# Minibinder variants against an archaeal DUF3892 domain-containing protein

Target sequence: MAKWADYLISEVKYGKNHLIEEVKFHTDVDGVISEPKMVDRSQIAHNVKNGKTYRIIFHSLKGWKLGNLINVLRVSGDYFIRIDKNKVDRDFLGQIPEF

Starting binder: QSLKSIKQFLPLKKEVYPLIDELVEIAKEKGKSSMEFHKVVLEISLKIQKAPKDVQKRVLKAIKANKYIYENVLKDYIPDEDEELIKYKLPNNQ

Modelled complex:
């Protein structure tokens, strides 16, 4: 079975100006979702720039469910991290839990 | 066995339905993005996962029969039968 993405984000902490401060992310190891680790905003952007993929995941009544691909969008010389392609000056990872 | 499956279905439904009532209350009070909501979703998932696959399908179908709760609370949290495999492993700290 193919990997869902390089990294899978389950929880988000937003900080100032609704920009991501940290996320809890997982890896897909042979169809098994790893224990979470923490990563900050700049590392996510760096990994995406280097060709890594991120998607959100969340619990369902039948286990982990795959969500949207994460995009890094340029807006007026800045970047924003979103599950859609709207060029607005806020991060947004959908309705995954906030810690 | 079909009879054995039926005997497992009713007790599982009895365990799960109070937790679905909790989800409805948490959704109203704190929202579906709350950690409390998702912890209860996980708890239900773990109880369902212990049952045979046919019992799992039967319980999920019964939950979907309550159209109000399904459409307003649970729609995004019950995968379609034709979705790709749901990967599942509990983190040690959940």

All structures and binding outcomes here are computed predictions, not laboratory measurements.

Candidate 1. S45E, in binder helix 2, is expected to give a much weaker binder than the parent, meaning the best design so far. S45 lies against target L61 and hydrogen-bonds to the backbone of target G63. With glutamate, no reliable complex is predicted, probably because a long, charged side chain cannot fit so close to the target backbone.

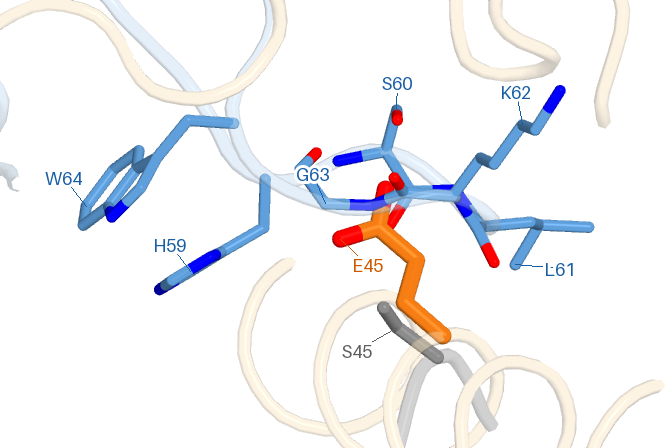
S45E on the parent's pose near target L61 and G63, with the old side chain gray, the new one orange and target residues blue. In every panel, a dashed line is a polar contact in that particular model; the text goes by what most predictions agree on, which may be fewer bonds.

Candidate 2. With V41W in helix 2, a far weaker binder is expected. The parent's valine rests on target H59 and S60, while the variant has no dependable placement. The indole ring may need more room than this site offers.

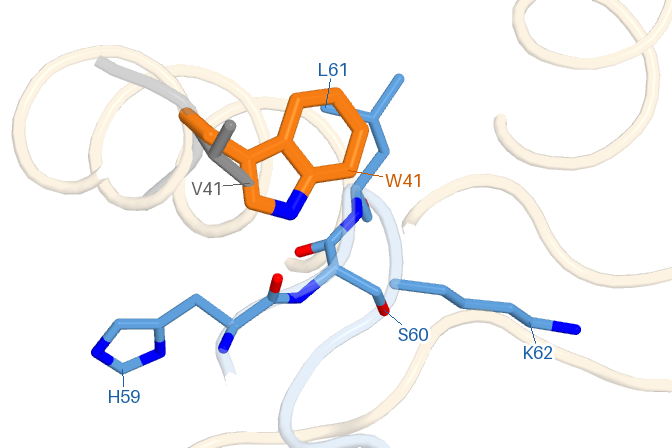
V41W on the parent's pose, beside target H59 and S60.

Candidate 3. P79D, in the loop after helix 4, is expected to make a weaker binder. Proline touches target K62. Aspartate might seem a good partner for that lysine, yet the binding mode becomes uncertain, suggesting that proline's ring and restricted backbone are worth more than an opposite charge.

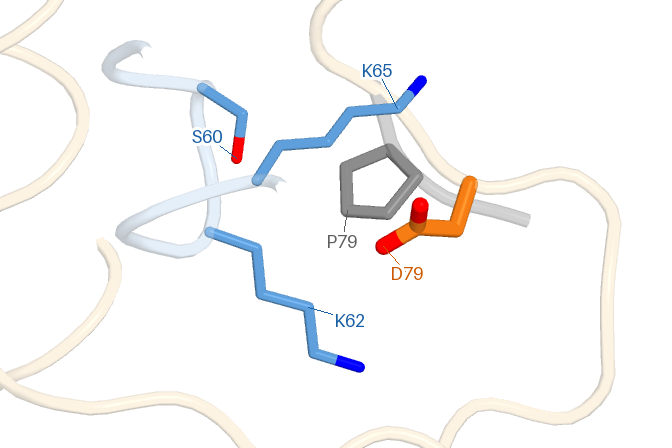
P79D on the parent's pose, with target S60, K62 and K65.

Candidate 4. The helix 2 variant H38V is expected to be a much weaker binder. Histidine sits against target P97, and with valine the binder cannot be placed with confidence. A short, branched side chain probably cannot reproduce the contact between the two rings.

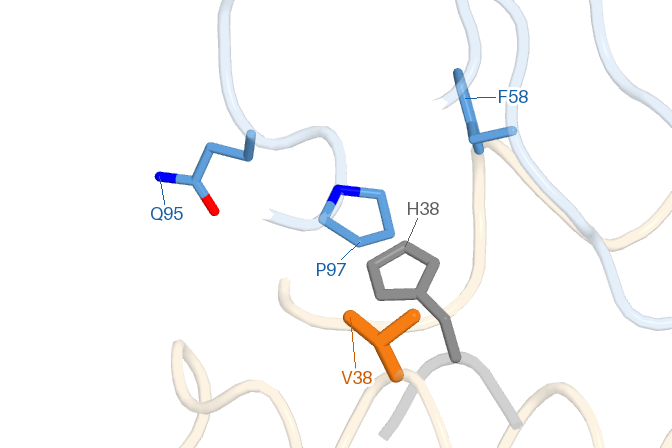
H38V on the parent's pose, near target F58, Q95 and P97.

Candidate 5. K87Q, in the binder's C-terminal loop, is expected to give a stronger binder. Lysine only grazes target W4, whereas glutamine hydrogen-bonds to the backbone of target K62. That bond may explain the gain, as may removing a positive charge near several target lysines. This candidate becomes the parent.

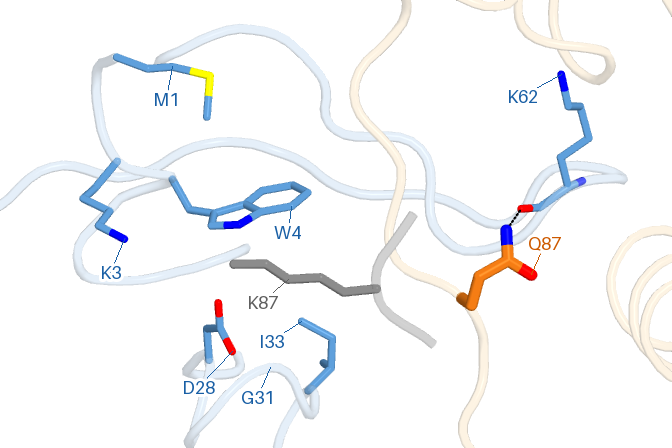
K87Q with target residues including W4 and K62.

Candidate 6. A weaker binder is expected from Y77L in helix 4. Leucine keeps the backbone hydrogen bond with target L61 but lacks tyrosine's contact with target F58. Binder S33 and H38 also lose hydrogen bonds to target E98 and Q95, and binder I86 stops packing against target W64. The aromatic contact may help seat the wider interface.

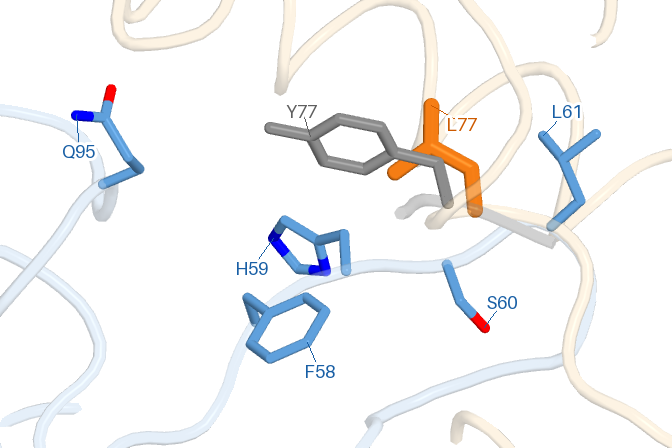
Y77L beside target F58, L61 and Q95.

Candidate 7. Y77Q, at the same position, is expected to be a far weaker binder. The backbone bond to target L61 survives, but the side chain meets target S60 instead of F58. Binder P79 loses its contact with target S60, and binder E84 gains a salt bridge to target K3. A flexible amide appears to be a poor substitute for the ring.

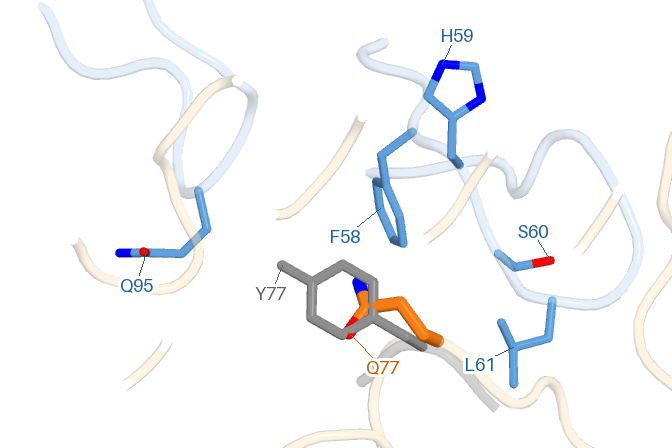
Y77Q among target F58, S60 and L61.

Candidate 8. I78E, just past helix 4, is expected to leave the binder much weaker. Isoleucine makes a hydrophobic contact with target L61, and no convincing bound arrangement emerges with glutamate. Pressing a charge against leucine would probably strip away water without supplying a polar partner.

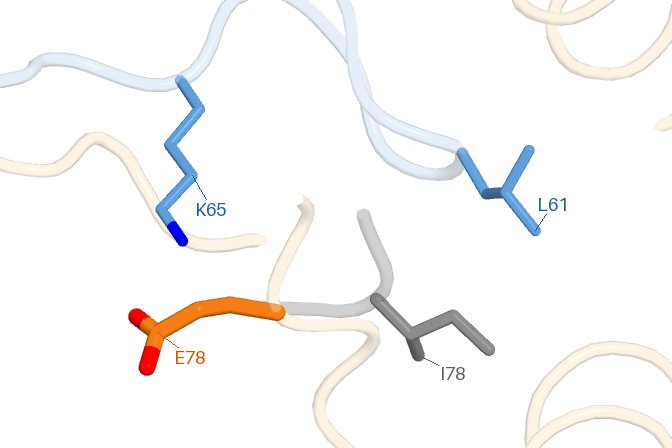
I78E on the parent's pose, with target L61 and K65.

Candidate 9. For the loop change I86S, the expectation is a far weaker binder. Isoleucine nestles among target W4, I33 and W64 and shares a backbone hydrogen bond with W64. Serine retains only a glancing contact with W4, so the hydrophobic side chain seems to hold the backbone in position to bond.

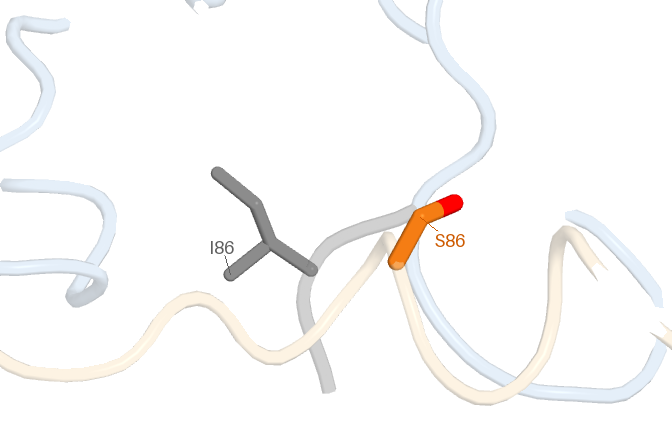
I86S, with the parent laid onto the candidate's pose.

Candidate 10. V41Y, in helix 2, is expected to produce a much weaker binder. Valine's contacts with target H59 and S60 give way to an uncertain binding mode. As with tryptophan, a large ring is probably too bulky here.

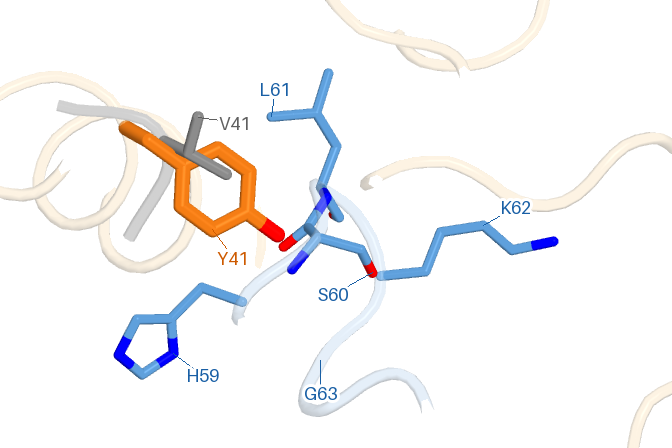
V41Y on the parent's pose, alongside target H59 through G63.

Candidate 11. The helix 4 variant Y77H is expected to be a weaker binder. Histidine preserves the backbone bond with target L61 and adds a hydrogen bond to the backbone of target H59, but gives up target F58. All three replacements lose F58, which points to that contact as tyrosine's main contribution.

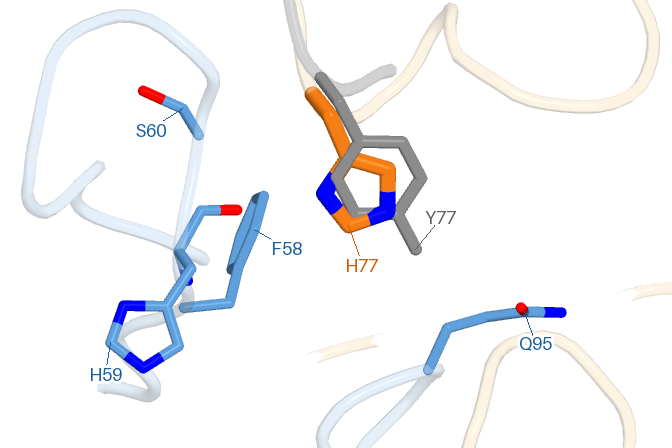
Y77H near target F58, H59 and S60.

Candidate 12. A much weaker binder is expected when helix 2 carries L42N. Leucine leans on target H59, whereas the asparagine variant has no well-defined position on the target. The polar amide likely offers too little nonpolar surface to cover the histidine ring.

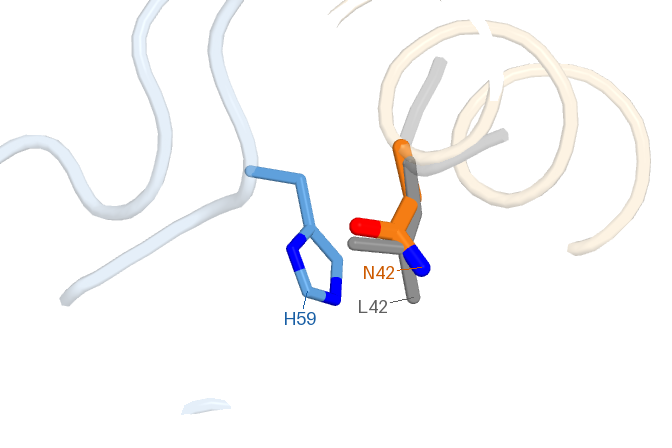
L42N next to target H59.

Candidate 13. P79D, now made in the loop that carries Q87, is expected to give a far weaker binder. In this parent, proline touches target S60 and K62, and its backbone hydrogen-bonds to K62. Aspartate again leaves the complex unresolved, consistent with proline shaping this turn.

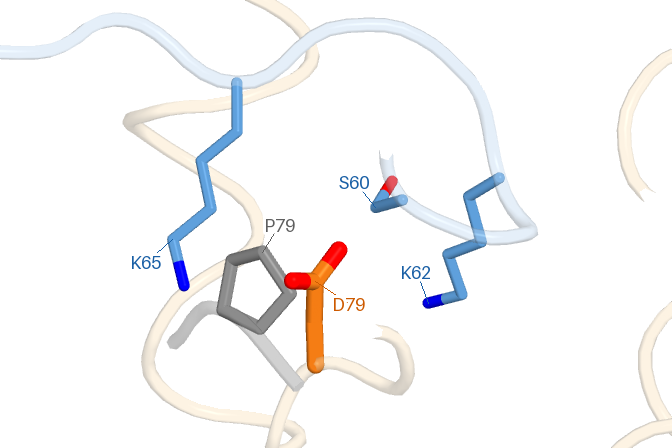
P79D with target S60, K62 and K65.

Candidate 14. L85Q, in the C-terminal loop, is expected to make the binder weaker. Leucine lies along target K62 and K65, while glutamine makes no lasting contact. Lysine has a hydrocarbon stem beneath its charged tip, which may explain why a nonpolar neighbour suits it.

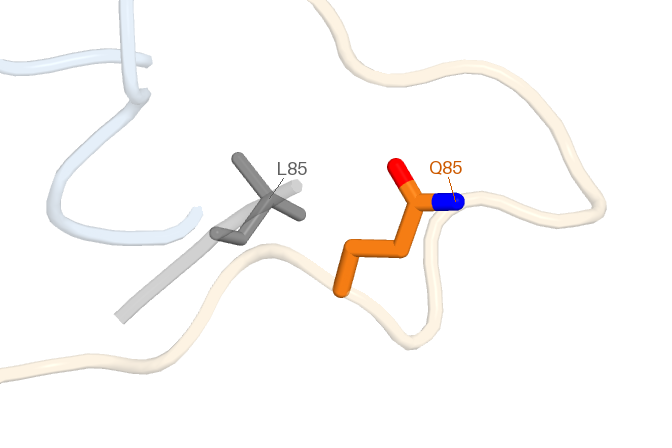
L85Q, with the parent laid onto the candidate's pose.

Candidate 15. L85V, at the same loop position, is expected to make the binder stronger. Valine keeps the contact with target K62 but not K65. Binder S33 loses its backbone bond with target E98, and binder I86 and K89 stop packing against target W64 and V32, respectively. These losses do not explain the gain. The candidate, carrying both K87Q and L85V, becomes the parent.

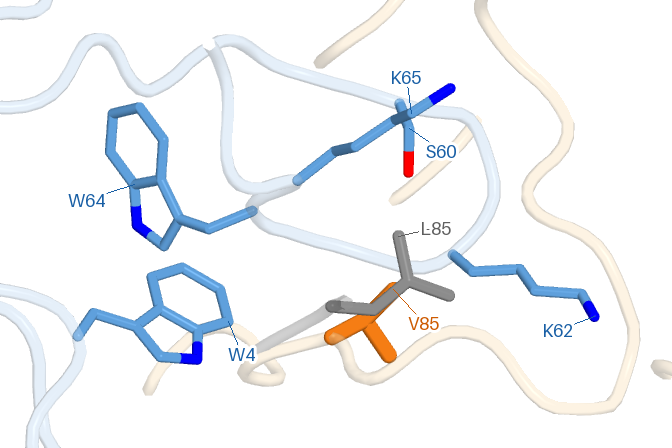
L85V near target K62, W64 and K65.

Candidate 16. With V41I in helix 2, the binder is expected to be about as strong as the parent. Isoleucine still meets target H59 and S60 and also reaches L61, while binder S33 regains its backbone bond with target E98. One extra carbon seems to fit without clear benefit, and the parent keeps valine.

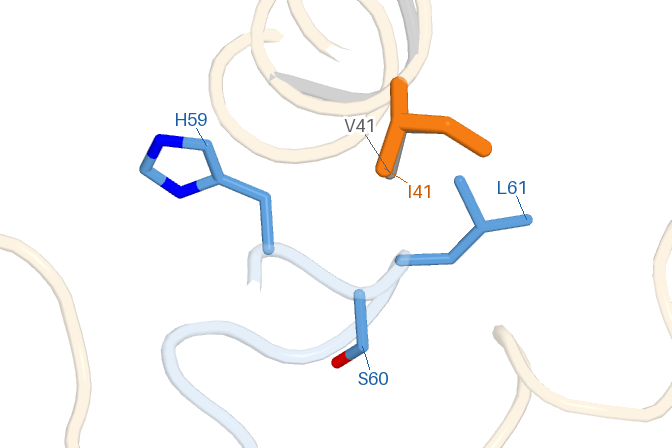
V41I against target H59, S60 and L61.

Candidate 17. L60D, in binder helix 3, is expected to yield a much weaker binder. The leucine contacts target L61 and K62, and no trustworthy complex is predicted with aspartate. A short, charged side chain probably spoils the hydrophobic surroundings of target L61 and may also destabilize the helix.

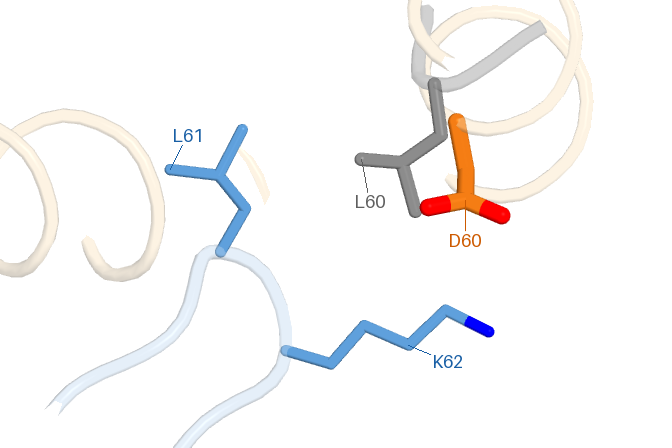
L60D on the parent's pose, beside target L61 and K62.

Candidate 18. D76S, in helix 4, leaves the expected binding strength essentially unchanged. Both residues hydrogen-bond to target K65 through their own backbone, which plausibly makes the side chain less important. The change is not carried forward.

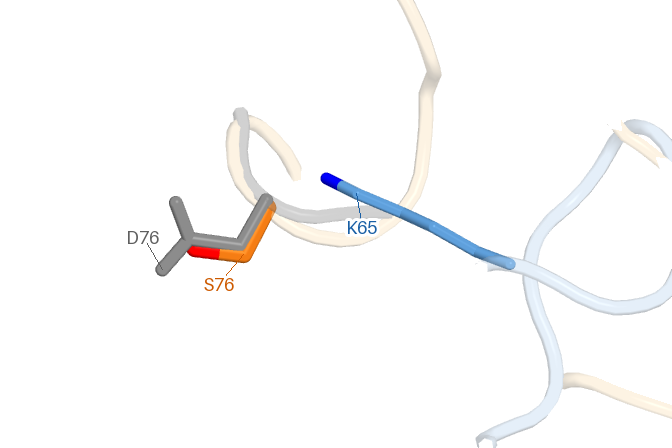
D76S next to target K65.

Candidate 19. The loop variant P79Y is expected to be a far weaker binder. Proline touches target S60, K62 and K65 and makes a backbone hydrogen bond to K62. Tyrosine keeps S60 and K65 and hydrogen-bonds to S60, and binder I63 gains a contact with target L61. Both interactions with target K62 disappear, however, perhaps because the loop needs proline's shape.

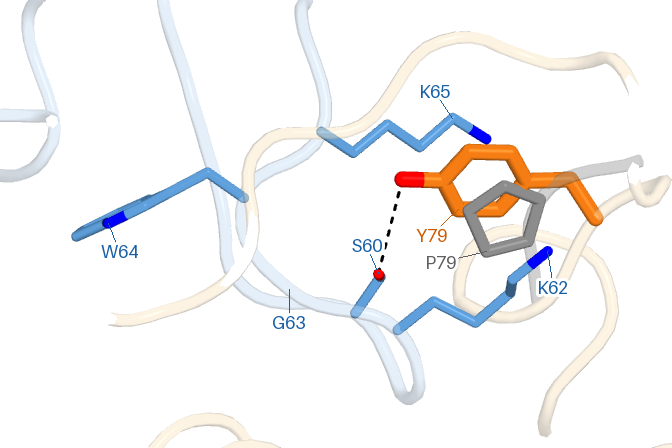
P79Y among target S60, K62 and K65.

The best design overall is candidate 15, which combines K87Q and L85V and is expected to be a much stronger binder than the start. Its interface is predicted with confidence.

Final binder: QSLKSIKQFLPLKKEVYPLIDELVEIAKEKGKSSMEFHKVVLEISLKIQKAPKDVQKRVLKAIKANKYIYENVLKDYIPDEDEEVIQYKLPNNQ

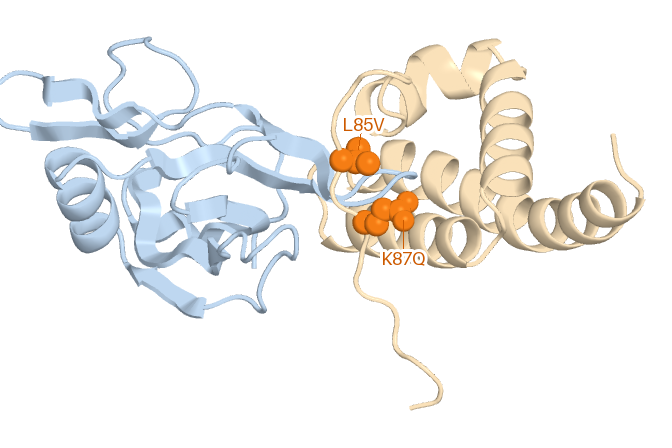
The final complex, with the target pale blue, the binder pale orange and the side chains changed by L85V and K87Q as orange spheres.

The predictions favor a binder that surrounds the target's H59 to K65 segment with closely fitting, mostly nonpolar side chains. Binder I44, L60 and I78 gather around target L61, and binder L42 covers target H59. Binder position 41 suits valine or isoleucine, and position 45 suits a small serine that bonds to the target backbone. Rings are favored at binder H38 and Y77, against target P97 and F58, respectively.

In the binder's C-terminal loop, the predictions favor proline at 79, valine at 85 and isoleucine at 86, the last resting on target W4 and I33. Glutamine is preferred to lysine at 87, although its hydrogen bond is not among the final model's contacts. The changes to avoid are acidic residues at binder positions 45, 60, 78 and 79, large rings at 41 and 79, and polar replacements at 42, 85 and 86. In these models, a new hydrogen bond or salt bridge does not make up for losing binder Y77 or P79.